# Design review: a minibinder against a catechol 2,3-dioxygenase-like enzyme

The target is a catechol 2,3-dioxygenase-like enzyme of the lactoylglutathione lyase family, from Actinomycetes.

Target sequence: MTAASVPGMIDHLGLQCRDPERSAAFYTTVFAPLGVVEGVRFPSPDGLVVGLAGRDGAWQLWVSGLVDDGVRPVHLALSAGSREEVEAVQALARQEGAEILHEAREFPEYHPGYYGVFLRDPDGNNVEAVFHGAPEGASA

Starting binder, 68 residues: SKDTVEWEGDMTVDGKEPEGKYKVEKEGNTINITFTLDKKIYLLTVEKDSDGNYFLASLELLKDLSNQ

A model of the two together, with the target as the first chain:
């Protein structure tokens, strides 16, 4: 059982959601191509809590209910292993009817080889799948 | 304060349901969950920070029942 994160800058991220069940389903469905799965889910006196994991099995993305009606917009970028994975996220987003802010493409305005797709999650956060690779046309 | 609830169902760990009932103990901002999976008893500790966000504090193997 691999719940703990490996060394890196981000230990965990908490998202407070209007509907944690719906949000957990969104992330595990749309970002399945990136290896996003539920690591743990449990009821609590304050509502459902879900810890989401990526490929390394660490429970780094936590979804839970709102504690107030404040607005806390987030931009979250999840790592893709290839351009094909970014395209797969977009395809699943379309199947689920999720809002696509920017369709999958290269974004040379950020850096050559930046390949991403940007979506709205159920709470309106800007969530992204991104792959950092060689620029189009580049070769050894 | 301390709240303890025994539950069955509604929990998964790595996509698997705990064997039998599990215990959720909330003590202030600490949630301790004792559960059995694959004949092993675990203690999962989750903290809730003062802003209401949750994170993993620890996951410990308490006892291995596989050879009993």

The site is a stretch of target β-sheet and its adjoining loops. Binder strand 2 pairs with its edge, with Thr12 and the nearby Asp14 making backbone hydrogen bonds to target Arg41 and Gly39. Binder side chains cover the target's aromatic Phe42, Trp59 and Trp62, its loop from Pro43 to Asp46, and its polar His12 and Gln16.

All structures and binding changes here are computed predictions, unconfirmed by measurement. Each round makes replacements in the working design, the best one so far.

## 1. I33K

Binder Ile33, in strand 4, rests against target Phe42. When I33K is introduced, predicted binding holds steady, and the working design is unchanged. Lys33 still meets Phe42, probably because its hydrocarbon stem can stand in for isoleucine.

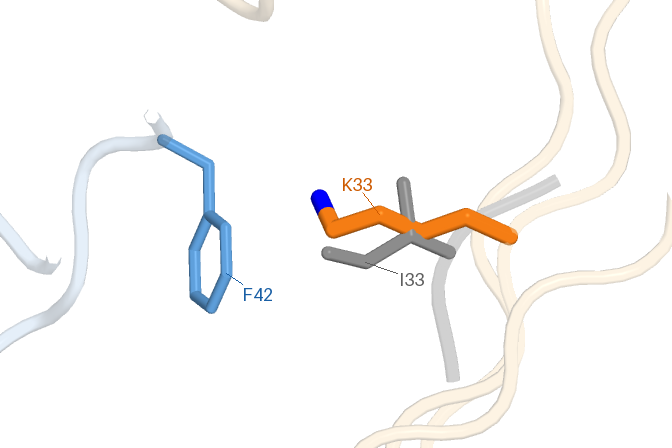
I33K beside target Phe42, with the old side chain gray, the new one orange and target residues blue. Each close-up shows one of several predicted models, with close polar atoms joined by dashes; the discussion ignores those that don't recur across predictions.

## 2. D51A, Y54I and F55N

The backbone of binder Asp51 hydrogen-bonds to target Gln16; in strand 6, Tyr54 touches target Val49 and Ser64, and Phe55 target His12. Together, the replacements bring no predicted change in binding and are set aside. Ala51 keeps the backbone bond and Asn55 only grazes His12. Ile54 meets target Trp62 and makes a backbone hydrogen bond to His12, so gains may offset losses.

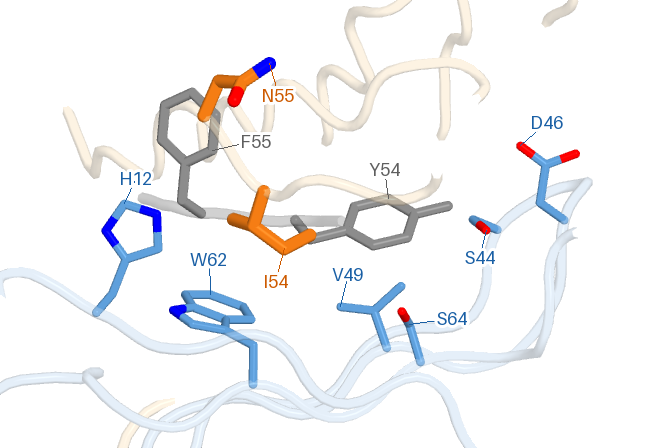
Y54I and F55N near target His12, Val49, Trp62 and Ser64.

## 3. K48Y

Binder Lys48, in strand 5, forms a salt bridge with target Asp46. Upon K48Y, the complex is predicted to form less readily, so lysine stays. Tyr48 finds no lasting contact, and the lost charge pair is the likely cost.

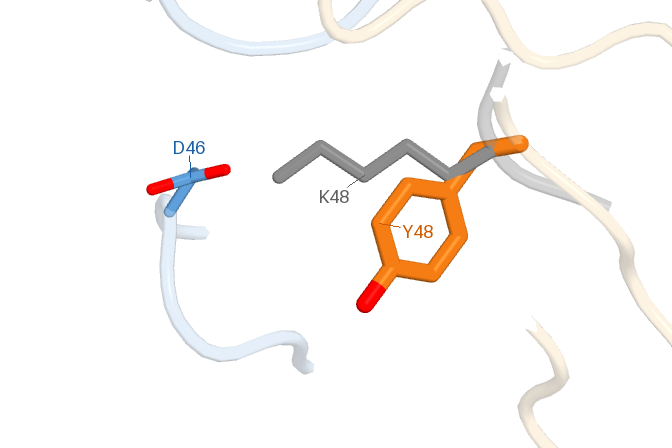
K48Y beside target Asp46.

## 4. V13A

Binder Val13, in strand 2, lies against target Met1 and Trp59. When V13A is introduced, predicted binding declines sharply, and valine is kept. The variant cannot be placed reliably. Alanine may be too small to support the packing beside the paired strands.

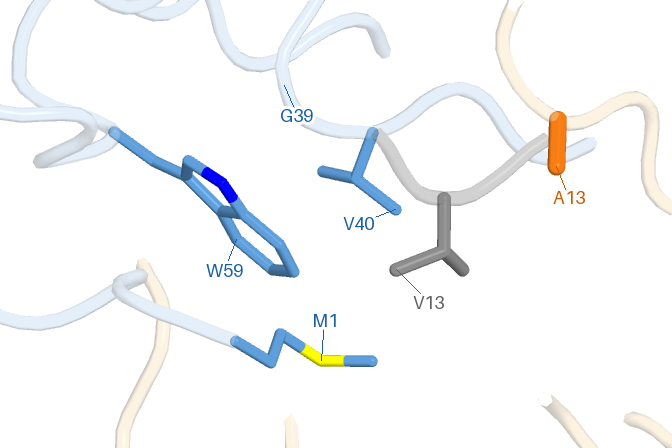
V13A laid onto the working design's pose, near target Met1, Gly39, Val40 and Trp59.

## 5. M11W

Binder Met11, also in strand 2, touches target Phe42. M11W gives a worse predicted binder and is dropped. Trp11 still reaches Phe42, but binder Ile31 loses it, and binder Asp10 and Tyr22 leave target Pro43. The rigid ring probably crowds a spot that suits flexible methionine.

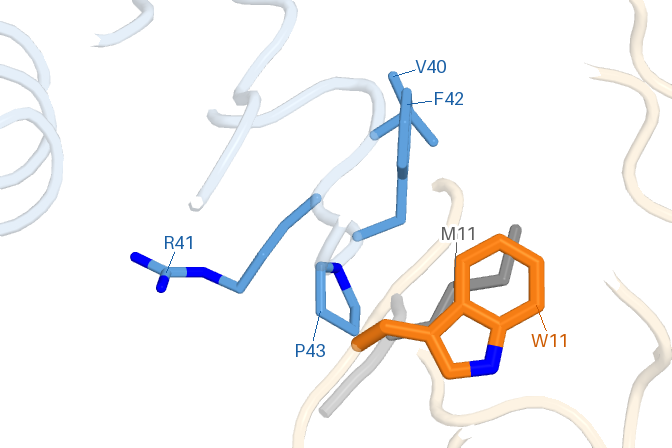
M11W beside target Val40 through Pro43.

## 6. G52I

Binder Gly52, in strand 6, only brushes target Gln16, Ser64 and Val67. Upon G52I, the modelled complex forms less readily, so glycine remains. Ile52 adds no firm contact, and binder Asp51 and Asn53 lose their hydrogen bonds to Gln16. Glycine may allow the backbone shape those bonds need.

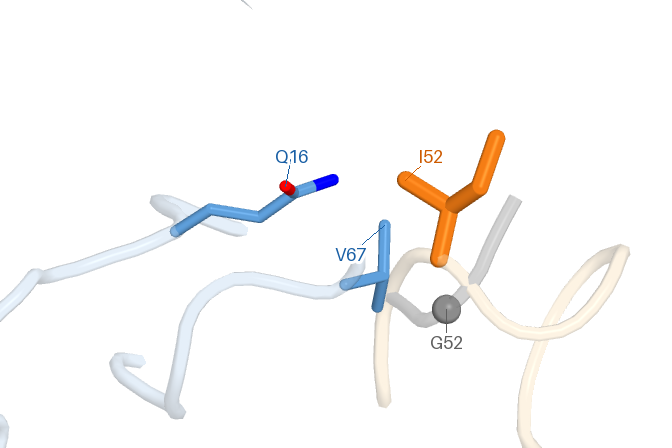
G52I near target Gln16 and Val67.

## 7. D10Y, N53Q and L56V

Binder Asp10 touches target Pro43, Asn53 hydrogen-bonds to target Gln16, and Leu56 contacts target Ala3 and Trp59. When all three are replaced, predicted binding declines, and none of the changes is kept. No dependable pose emerges, so contacts cannot show which is responsible.

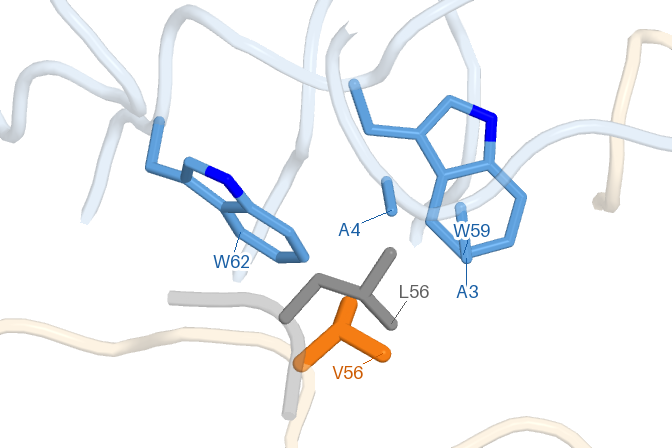
L56V near target Ala3, Ala4, Trp59 and Trp62.

## 8. V46L, Y54V and L59F

Binder Val46 spans target Phe42 and Trp62, Tyr54 meets target Val49 and Ser64, and Leu59 touches target Met1. The combination leaves predicted binding about the same and is not adopted. Leu46 and Val54 both settle on Trp62, and Phe59 on target Trp59, apparently trading one set of hydrophobic contacts for another.

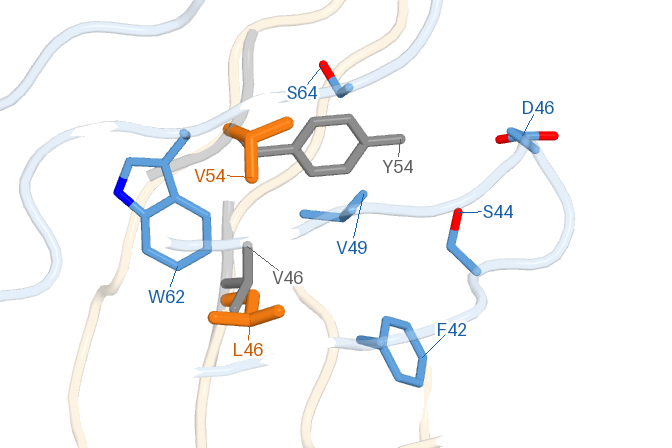
Y54V and V46L near target Phe42, Val49, Trp62 and Ser64.

## 9. L44Y

Binder Leu44, in strand 5, sits against target Trp59. Upon L44Y, the complex is expected to form less readily, and leucine stays. The variant's placement is uncertain, but a larger ring with a polar tip may fit poorly here.

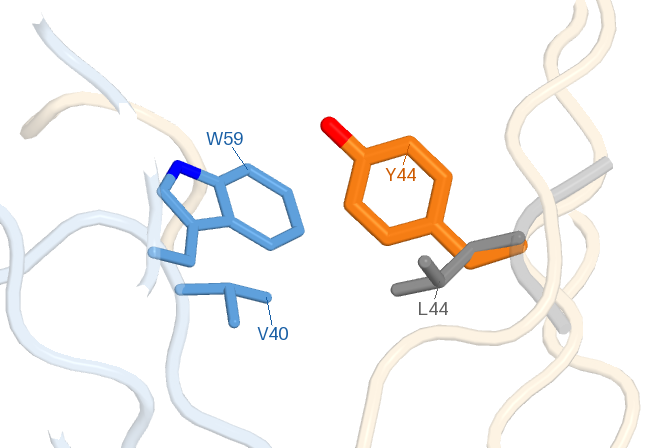
L44Y beside target Val40 and Trp59.

## 10. F55S

Binder Phe55 leans on target His12. When F55S is introduced, predicted binding improves, and this variant becomes the working design. Ser55 still touches His12, binder Tyr54 gains target Trp62, and binder Lys26 forms a salt bridge with target Asp46, while several contacts with the target's N-terminus go.

A smaller side chain may let the binder seat better. Round 2's Asn55 accompanies similar shifts without a gain, though other replacements confound that comparison.

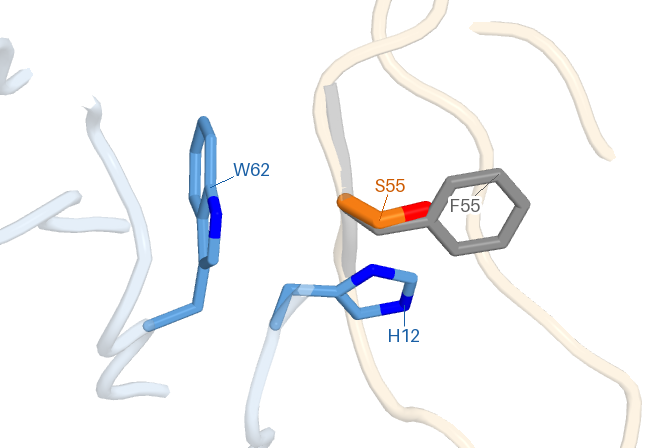
F55S beside target His12 and Trp62.

## 11. Y54L

Binder Tyr54 now covers target Val49, Trp62 and Ser64. Y54L makes a worse predicted binder, so tyrosine is retained. Leu54 keeps Val49 and Ser64 but loses Trp62. That loss may matter, since isoleucine and valine both reach Trp62 in the neutral combinations of rounds 2 and 8.

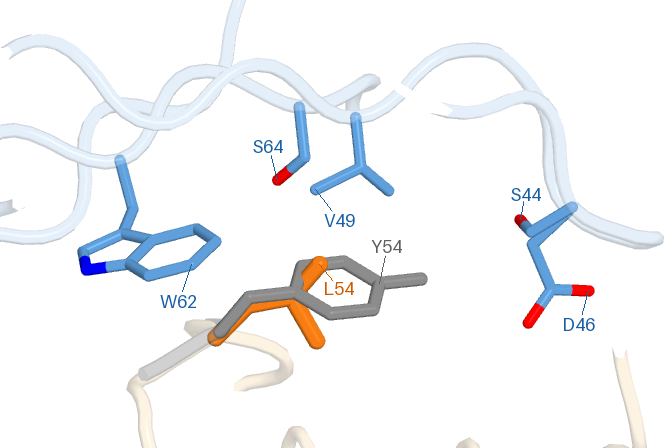
Y54L near target Val49, Trp62 and Ser64.

## 12. Y22I, V46N and Y54W

Binder Tyr22 touches target Pro43, Val46 target Phe42 and Trp62, and Tyr54 the patch just described. Upon these replacements, the complex is predicted to form far less readily, and all are discarded. There is no trustworthy pose. Polar asparagine between aromatic rings is a plausible cause, but either other change could contribute.

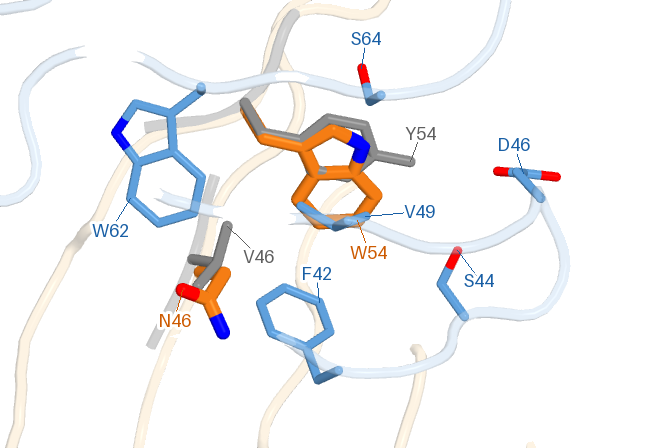
Y54W and V46N near target Phe42, Val49, Trp62 and Ser64.

## 13. W7Y

Binder Trp7, in strand 1, rests on target Pro43. When W7Y is introduced, computed binding improves, and Tyr7 joins Ser55 in the working design. It keeps Pro43 and adds target Ser44, with other contacts unchanged. The slimmer ring probably fits this loop more closely.

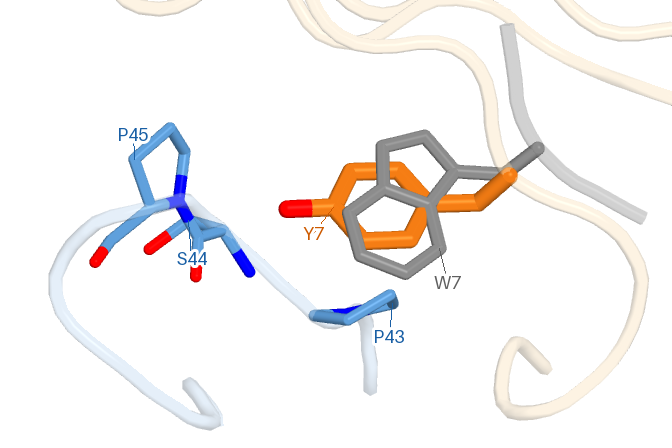
W7Y beside target Pro43, Ser44 and Pro45.

## 14. I33V

Binder Ile33 still contacts target Phe42. I33V brings no predicted change in binding, so isoleucine stays. Val33 keeps the contact, which suggests, as in round 1, that this position is tolerant.

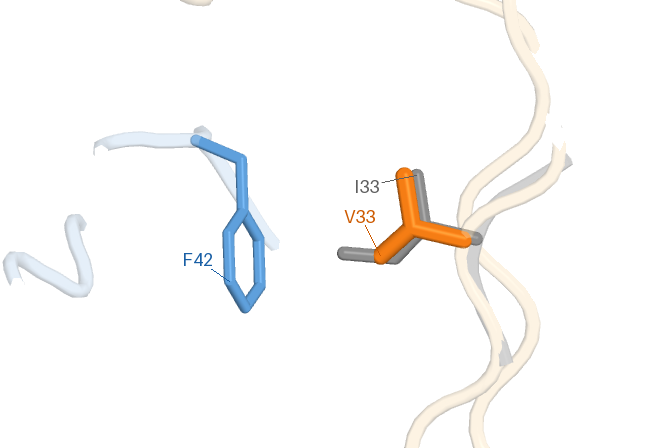
I33V beside target Phe42.

## 15. D3E, D10E and D51K

Binder Asp3, in strand 1, has no stable target contact; in the binder's loops, Asp10 touches target Pro43 and Asp51 bonds to target Gln16. Upon these replacements, the modelled complex forms more readily, and all three enter the working design.

Glu3 reaches target Pro45, while Glu10 and Lys51 keep their predecessors' contacts. Longer reach may help, as may less negative charge against an acidic target, but no single replacement can be credited.

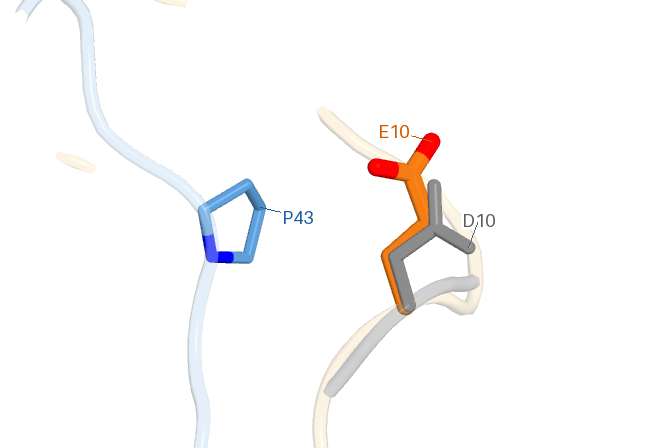
D10E beside target Pro43.

## 16. E10G, K51Y and Y54P

Binder Glu10 touches target Pro43, Lys51 bonds to target Gln16, and Tyr54 covers target Val49, Trp62 and Ser64. When the three replacements are introduced, predicted binding declines, and the working design stands.

Tyr51 keeps the backbone bond, but Gly10 only skims the target and Pro54 loses Val49. Although Pro54 retains Trp62, binder Val46 and Leu56 lose it. Proline may distort strand 6, though its effect is not isolated.

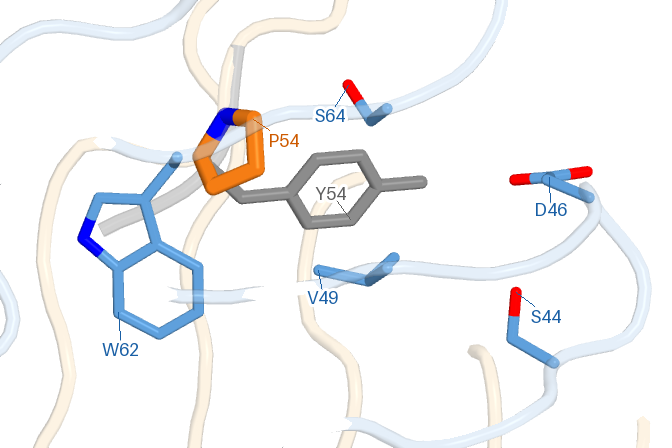
Y54P near target Val49, Trp62 and Ser64.

## The final design and what the target wants

The best design carries D3E, W7Y, D10E, D51K and F55S. It is predicted to bind far better than the start, and its interface is modelled with confidence.

Final sequence: SKETVEYEGEMTVDGKEPEGKYKVEKEGNTINITFTLDKKIYLLTVEKDSKGNYSLASLELLKDLSNQ

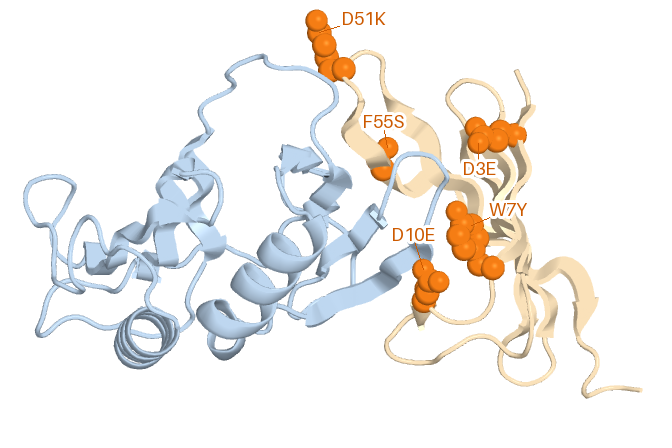
The final complex, with the target pale blue, the binder pale orange and side chains that differ from the start as orange spheres.

The predictions favor a binder strand paired with target Gly39 and Arg41, backed by medium-sized hydrophobic side chains. Binder Met11, Val13, Leu44, Val46 and Leu56 supply these against target Phe42, Trp59 and Trp62, while binder position 33 is more forgiving.

Along the target loop from Pro43 to Asp46, they favor tyrosine at binder position 7 and a positive charge at 48, which Lys26 joins in pairing with Asp46. In binder strand 6, they favor Gly52 beside the hydrogen bonds to target Gln16, Tyr54 across target Val49, Trp62 and Ser64, and a small Ser55 at target His12. Binder Glu3, Glu10 and Lys51 are supported only as a group.

The predictions argue against large aromatics at binder positions 11 and 44, shrinking Val13, giving up the charge of Lys48, adding bulk at Gly52 and exchanging Tyr54 for leucine.